Sequence changes in a nanobody against a LysR family transcriptional regulator from Pseudomonas aeruginosa

Target, LysR family transcriptional regulator (possibly one domain of it): MKTLGFSDDFDLYISVALTGSFSETGRVFEMPASSVMRRINNLEEKLETRLINRSTKKLVLTETGALFLKHARKISENINQARNEIKEHTSSAVGINLANK
Starting nanobody: QVQLQESGGGLVQPGGSLRLSCAASGRIPSDYISSWFRQAPGKEREFVAVASGSGRDKFYADSVQGRFTVSRDDAKNTVYLQMNSLKPEDTAVYYCAIRQDVWSLDGDRYWGQGTQVTVSS

The two are predicted to dock like this:
Amino acid sequence: MKTLGFSDDFDLYISVALTGSFSETGRVFEMPASSVMRRINNLEEKLETRLINRSTKKLVLTETGALFLKHARKISENINQARNEIKEHTSSAVGINLANK
Amino acid sequence: QVQLQESGGGLVQPGGSLRLSCAASGRIPSDYISSWFRQAPGKEREFVAVASGSGRDKFYADSVQGRFTVSRDDAKNTVYLQMNSLKPEDTAVYYCAIRQDVWSLDGDRYWGQGTQVTVSS
């Protein structure tokens, strides 16, 4: 994938997988369930495969959906780790000399 | 069969804190997904939070984001909901639920009986 928008919805996808529900994910991300579904559809279009089987009463991951979830979790974790390291570095760089000297 | 028992509810003043517990017993898979829901009188049950089996992936409803935190103690087979900065709108019966693996086709939820939380002056 070469588009910049590809990774924007990884947390959305992870949430759908964990909740099993578009509407519950909608409450996480402050959007209607229909918007969650549309963004997942767009993600599937970009990946050229189905990630979630919608033909049952419950949302179920396809085999490729489970594979993609494994990778999406790792990428999301790395993004969060990167943010935390930057915040820790910035806090250390700013705060020490103002307190006493 | 998995049995769930919530505890830790009660009466608390606005701005206060409570920690709810959800003890699981029976045959418990090691990689279950835990969730919290709540239901206020006259309203539908609403989603509060979900956490993956490892606890690394956590998601919260926007109404509780930044105030509530999920955690778990695998040695005790217990899931927790730490609730801070409580508001009257948080008054509800709180339910824990466990769903088998995210990969499972038959990921039915097991529900606890609920614990009452009342936030009032």

Every structure described here, and every gain, loss or neutral effect, is a computational estimate and not a measurement.

The first mutant changes aspartate 108 to glutamate, in CDR3 of the nanobody, counting residues sequentially along the chain. It is predicted to associate with the target far less readily than the parent sequence, which here is the starting nanobody. In the parent, Asp108 forms a salt bridge with Lys58 of the target. Glutamate carries the same charge on a longer side chain, yet the model finds no dependable placement for the mutant. The extra length may be hard to accommodate, but the contacts don't settle the question. The parent sequence stays as it is.

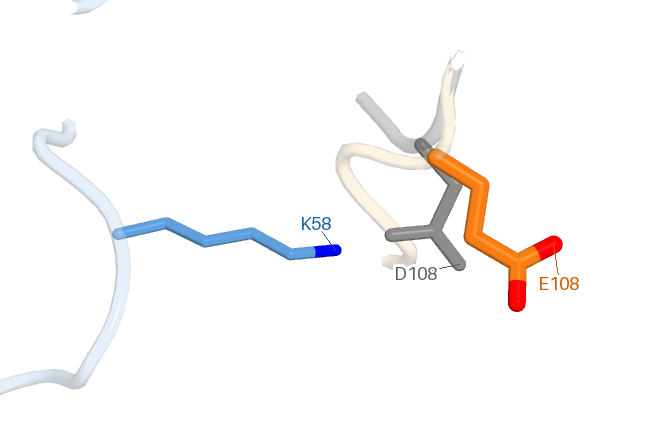
Close-up of aspartate 108 to glutamate, laid onto the earlier design's pose, with the old side chain in gray, the new one in orange and Lys58 of the target in blue. Dashes in these pictures mark polar contacts in a single prediction; the text goes by what most predictions agree on, which may be fewer bonds.

The next substitution is serine 52 to valine, in CDR2. As a variant of the parent sequence, it is predicted to be a much weaker binder of the target. Ser52 sits against Leu18 of the target, so a greasier side chain might look like a natural match. The modelled complex with Val52, however, is not one to rely on. Arg73 of the target also lies in this neighborhood, and a likely reason for the loss is that valine gives up serine's polarity close to that charge. The parent sequence is again unchanged.

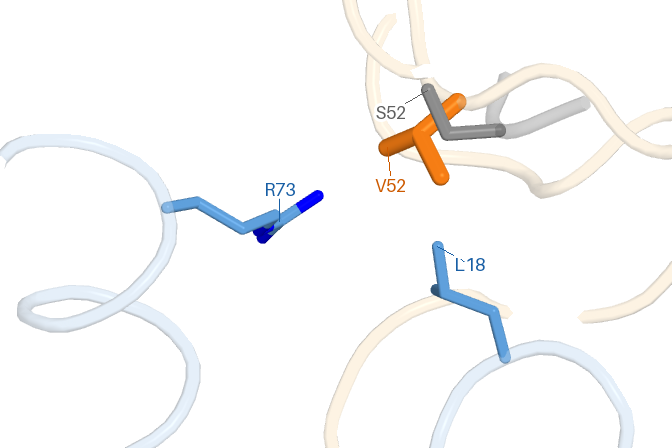
Close-up of serine 52 to valine, with Leu18 and Arg73 of the target.

Binding is then evaluated for isoleucine 33 to serine, in CDR1, and the substitution is predicted to hurt it badly. In the parent sequence, Ile33 makes a hydrophobic contact with Leu18 of the target. With Ser33 the prediction no longer yields a trustworthy complex. The probable explanation is that serine is small and polar, and so a poor replacement for a greasy side chain facing a leucine. Ile33 is retained.

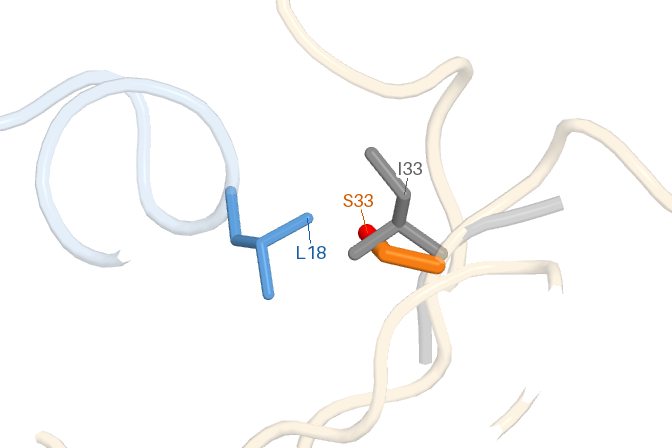
Close-up of isoleucine 33 to serine, laid onto the earlier design's pose, with Leu18 of the target.

In CDR2, aspartate 57 to tryptophan gives a mutant that is expected to associate with the target far less readily than the parent sequence. Asp57 touches Ile14 of the target and forms a salt bridge with Arg73. Tryptophan removes the negative charge and adds a great deal of bulk, and the position of the mutant on the target becomes uncertain. Either change could be to blame, and this mutant alone can't separate them. Asp57 remains in the parent sequence.

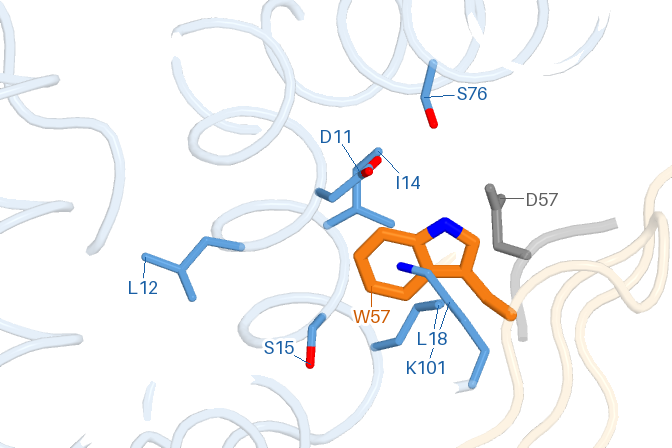
Close-up of aspartate 57 to tryptophan, with Asp11, Ile14, Leu18 and Ser76 among the target residues drawn.

Position 52 comes up again, this time as serine 52 to aspartate. As a variant of the parent sequence, this mutant is predicted to be a stronger binder of the target, by a clear margin. Asp52 keeps the contact with Leu18 that serine had and adds a salt bridge with Arg73 of the target. Asp57 of the nanobody gives up some of its packing against the same arginine. The gain plausibly comes from placing a negative charge beside a positive one. The mutant with Asp52 becomes the new parent sequence.

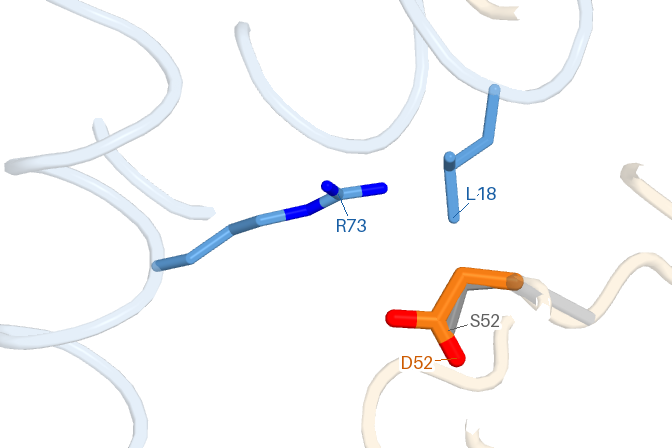
Close-up of serine 52 to aspartate, with Leu18 and Arg73 of the target.

Aspartate 52 to leucine is evaluated next, and this substitution is predicted to hurt binding severely. Asp52 of the nanobody contacts Leu18 and pairs with Arg73 of the target. Leucine could in principle suit the first of these residues, but it can't offer a charge to the second, and the model loses its grip on how the two proteins fit together. As with valine at this position, a purely hydrophobic side chain appears to be a poor neighbor for the arginine. The parent sequence keeps Asp52.

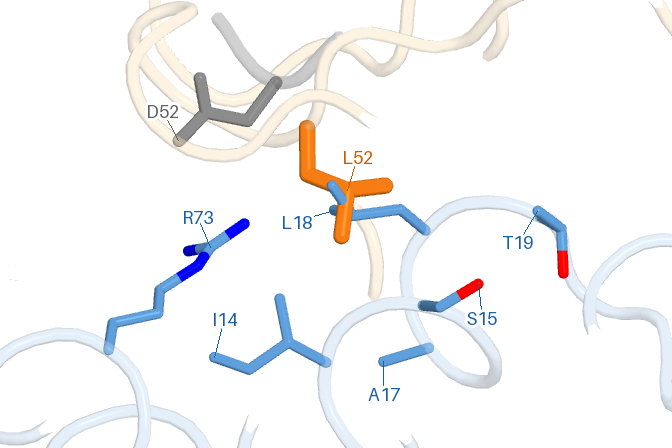
Close-up of aspartate 52 to leucine, laid onto the earlier design's pose, with Leu18 and Arg73 among the target residues drawn.

In CDR3, arginine 99 to aspartate produces a mutant that is modelled as associating with the target far less readily than the parent sequence. The side chain of Arg99 hydrogen-bonds to the backbone of Ala17 and Leu18 of the target. Aspartate is much shorter and carries the opposite charge, and no reliable complex emerges with it. The likely cause is that the short side chain can't replace those hydrogen bonds. Arg99 is kept.

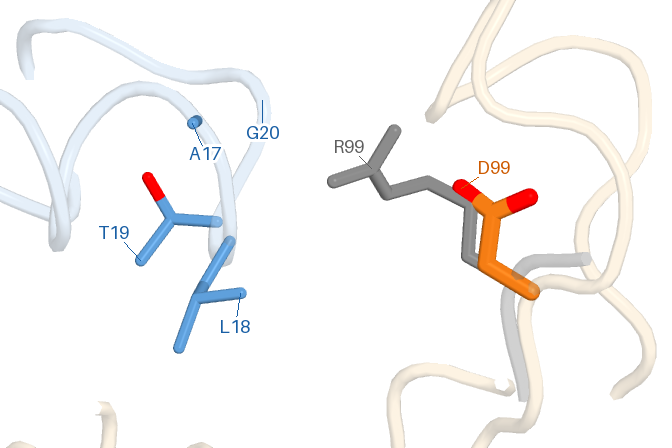
Close-up of arginine 99 to aspartate, laid onto the earlier design's pose, with Ala17, Leu18, Thr19 and Gly20 of the target.

Returning to CDR2, the substitution aspartate 57 to asparagine is made in the parent sequence that already carries Asp52. The mutant is predicted to be a clearly stronger binder of the target. Asp57 touches Ile14 and forms a salt bridge with Arg73 of the target; Asn57 gives up the salt bridge but packs against both residues. Asparagine is nearly the same size as aspartate and remains polar. With Asp52 already paired to Arg73, a second negative charge here may be dispensable. The mutant with Asn57 becomes the parent sequence.

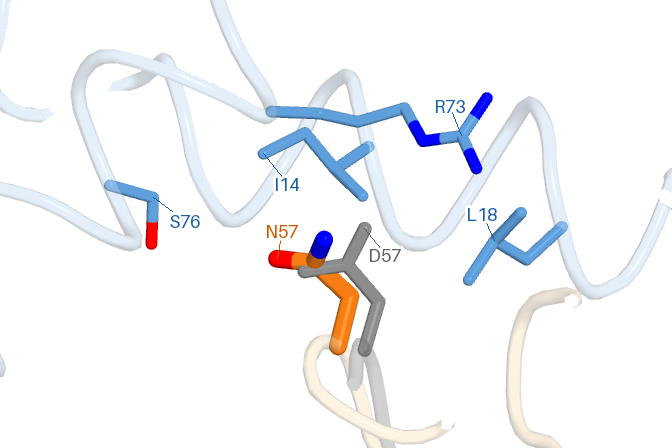
Close-up of aspartate 57 to asparagine, with Ile14, Leu18, Arg73 and Ser76 of the target.

Binding is next evaluated for tryptophan 103 to glutamate, in CDR3, and the substitution is predicted to help it, again clearly. The backbone of residue 103 hydrogen-bonds with the backbone of Leu61 of the target both before and after the change. The tryptophan side chain packs on Glu63 and Ala66, whereas glutamate packs on Leu61 and Ala66. Nearby in the nanobody, Leu105 gains a contact with Val16 of the target, and Asp106 gains packing and a backbone hydrogen bond with Leu59. Perhaps the loss of a bulky aromatic lets the loop settle more closely. The mutant with Glu103 is the new parent sequence.

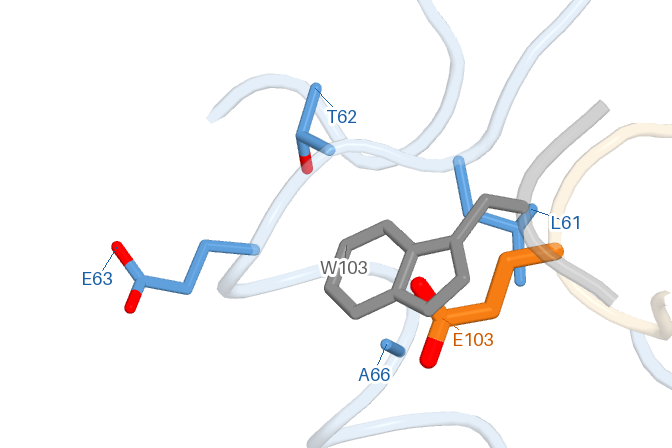
Close-up of tryptophan 103 to glutamate, with Leu61, Thr62, Glu63 and Ala66 of the target.

Aspartate 52 to threonine is the next change in CDR2. This mutant is expected to associate with the target far less readily than the parent sequence. Asp52 packs on Leu18 and Arg73 of the target and forms a salt bridge with Arg73, although it also lies near the like charge of Glu77. Threonine would relieve that repulsion and stay polar, but the model can't place the mutant with any assurance. The probable reason is that a neutral side chain can't replace the charge pairing with Arg73. Asp52 stays.

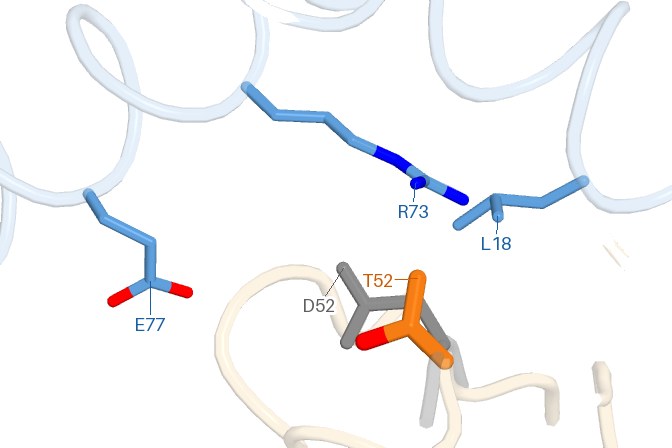
Close-up of aspartate 52 to threonine, with Leu18, Arg73 and Glu77 of the target.

At position 99 in CDR3, arginine is now changed to alanine. As a variant of the parent sequence, the mutant is predicted to be a much weaker binder of the target. Arg99 still supplies side-chain hydrogen bonds to the backbone of Ala17 and Leu18 of the target. Alanine has no polar group in its side chain to make them, and the prediction yields no firm complex. Since alanine brings no negative charge, the outcome fits the idea that losing the hydrogen bonds is harmful in itself. The parent sequence is unchanged.

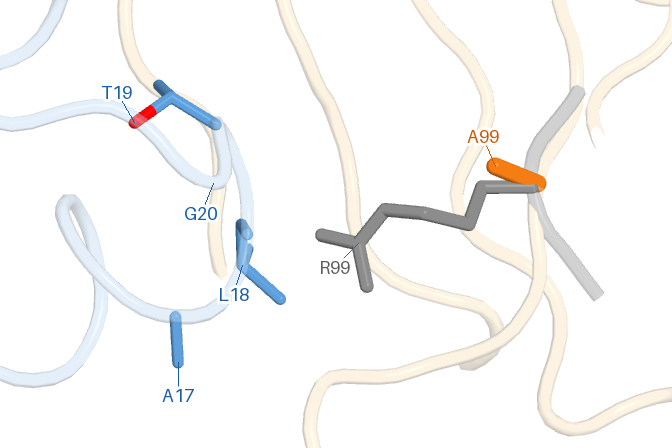
Close-up of arginine 99 to alanine, laid onto the earlier design's pose, with Ala17, Leu18, Thr19 and Gly20 of the target.

Binding is evaluated for serine 30 to aspartate, in CDR1, and the substitution is predicted neither to help nor to hurt it. Neither side chain holds a lasting contact with the target, so the added charge probably has no close partner. With nothing gained, the parent sequence keeps Ser30.

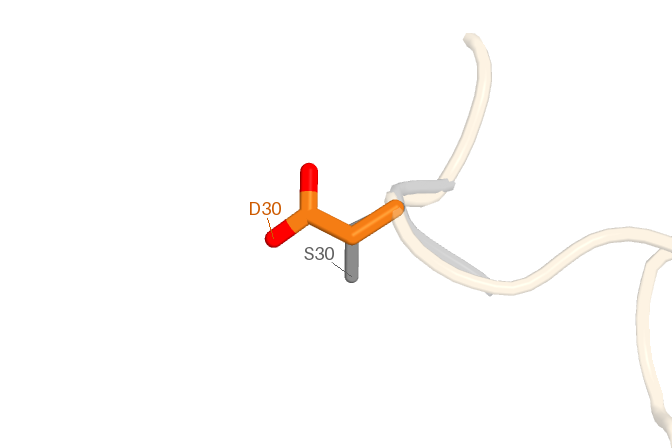
Close-up of serine 30 to aspartate, where no target residue is close enough to be drawn.

Glutamate 103 to valine revisits CDR3. The mutant is predicted to associate with the target about as readily as the parent sequence. The backbone hydrogen bond with Leu61 of the target persists, as does packing on that residue. The contact with Ala66 disappears, and Leu105 of the nanobody loses its contact with Val16. That valine performs about as well as glutamate suggests that the negative charge at 103 matters little. Glu103 is carried forward.

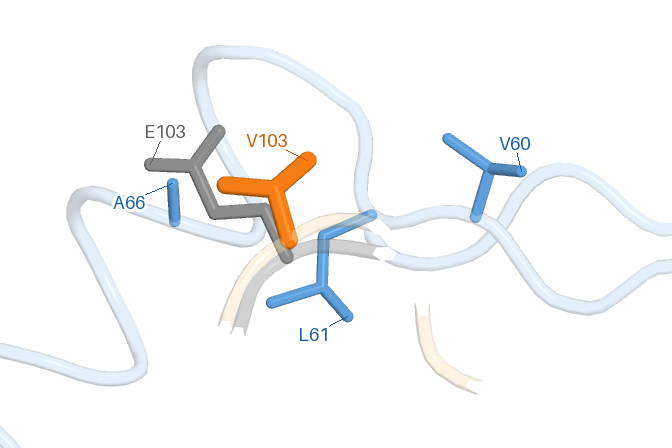
Close-up of glutamate 103 to valine, with Val60, Leu61 and Ala66 of the target.

In CDR1, isoleucine 33 to valine is, as a variant of the parent sequence, predicted to be an equally effective binder of the target. Val33 maintains the contact with Leu18 of the target, and Val102 of the nanobody picks up one with Leu69. Valine is slightly smaller than isoleucine but just as hydrophobic, which probably explains why it is tolerated where serine is not. The parent sequence keeps Ile33.

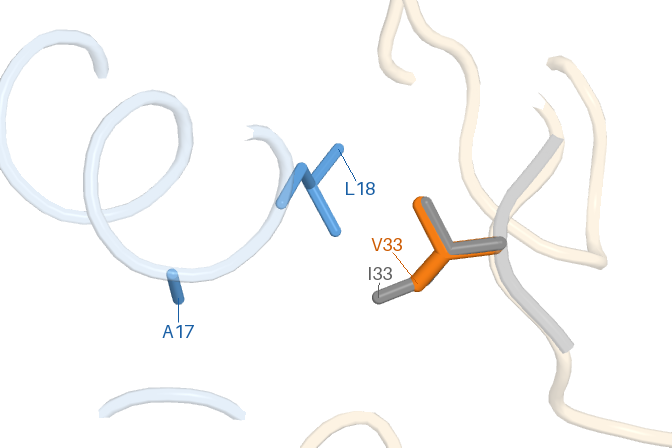
Close-up of isoleucine 33 to valine, with Ala17 and Leu18 of the target.

Binding is also evaluated for aspartate 31 to valine, in CDR1, and this substitution is predicted to hurt it, though less drastically than the worst changes above. Asp31 forms a salt bridge with Arg73 of the target, while Val31 has no lasting contact. Asp101 of the nanobody forms a salt bridge with Arg73 instead, but Glu103 loses its contacts with Leu61 and Leu105 loses Val16. The loss of a negative charge near the arginine is the likeliest cause, and the substitute pairing doesn't appear to make up for it. Asp31 stays in the parent sequence.

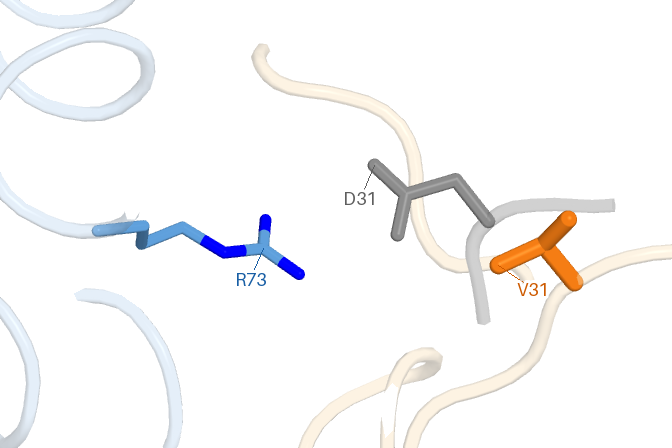
Close-up of aspartate 31 to valine, with Arg73 of the target.

Alanine 51 to leucine, in CDR2, gives a mutant that is predicted to associate with the target about as readily as the parent sequence. Ala51 only grazes Leu18 of the target, and Leu51 makes no lasting contact at all. The side chain probably points away from useful surface, so extra size brings no benefit. Ala51 is retained.

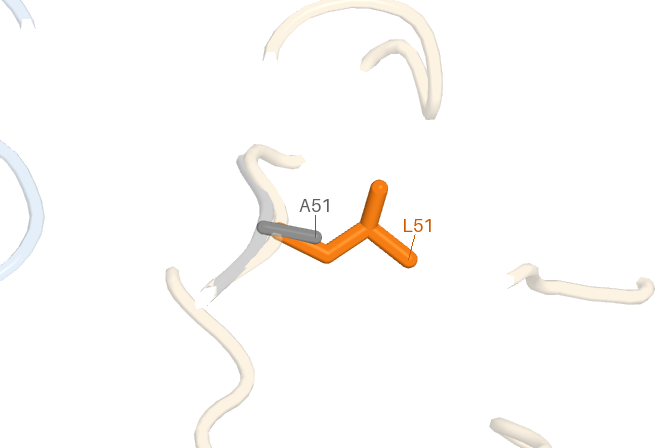
Close-up of alanine 51 to leucine, where no target residue is close enough to be drawn.

The best design is therefore the parent sequence carrying Asp52, Asn57 and Glu103, and it is predicted to bind far better than the starting nanobody.

Final nanobody: QVQLQESGGGLVQPGGSLRLSCAASGRIPSDYISSWFRQAPGKEREFVAVADGSGRNKFYADSVQGRFTVSRDDAKNTVYLQMNSLKPEDTAVYYCAIRQDVESLDGDRYWGQGTQVTVSS

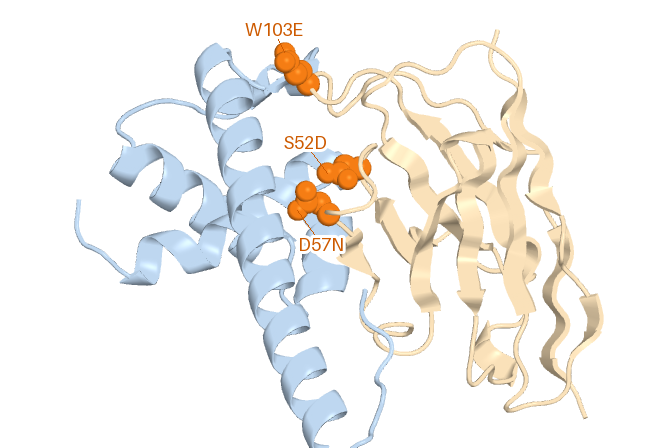
The whole final complex, with the target in pale blue, the nanobody in pale orange and the side chains that differ from the start as orange spheres.

Taken together, the predictions favor a binder that answers two features of this target: the positive charge of Arg73 and the hydrophobic surface around Leu18. Position 52 of the nanobody carries much of the first task. Aspartate is preferred there, serine is acceptable but weaker, and valine, leucine and threonine are best avoided. Asp31 supports the same arginine and is worth keeping. At position 57, a compact polar side chain suits the site: asparagine is favored over aspartate once Asp52 is present, and tryptophan is to be avoided.

Facing Leu18, position 33 needs a hydrophobic side chain, either isoleucine or valine, and not serine. Position 99 calls for arginine, whose side chain reaches the backbone of Ala17 and Leu18; neither alanine nor aspartate serves. At position 103, glutamate and valine do equally well and glutamate improves on tryptophan, so avoiding the large aromatic seems to matter more than charge. Asp108 is best left alone, since even glutamate is predicted to be costly there, for reasons that remain unclear. Positions 30 and 51 offer little to gain from the changes tried.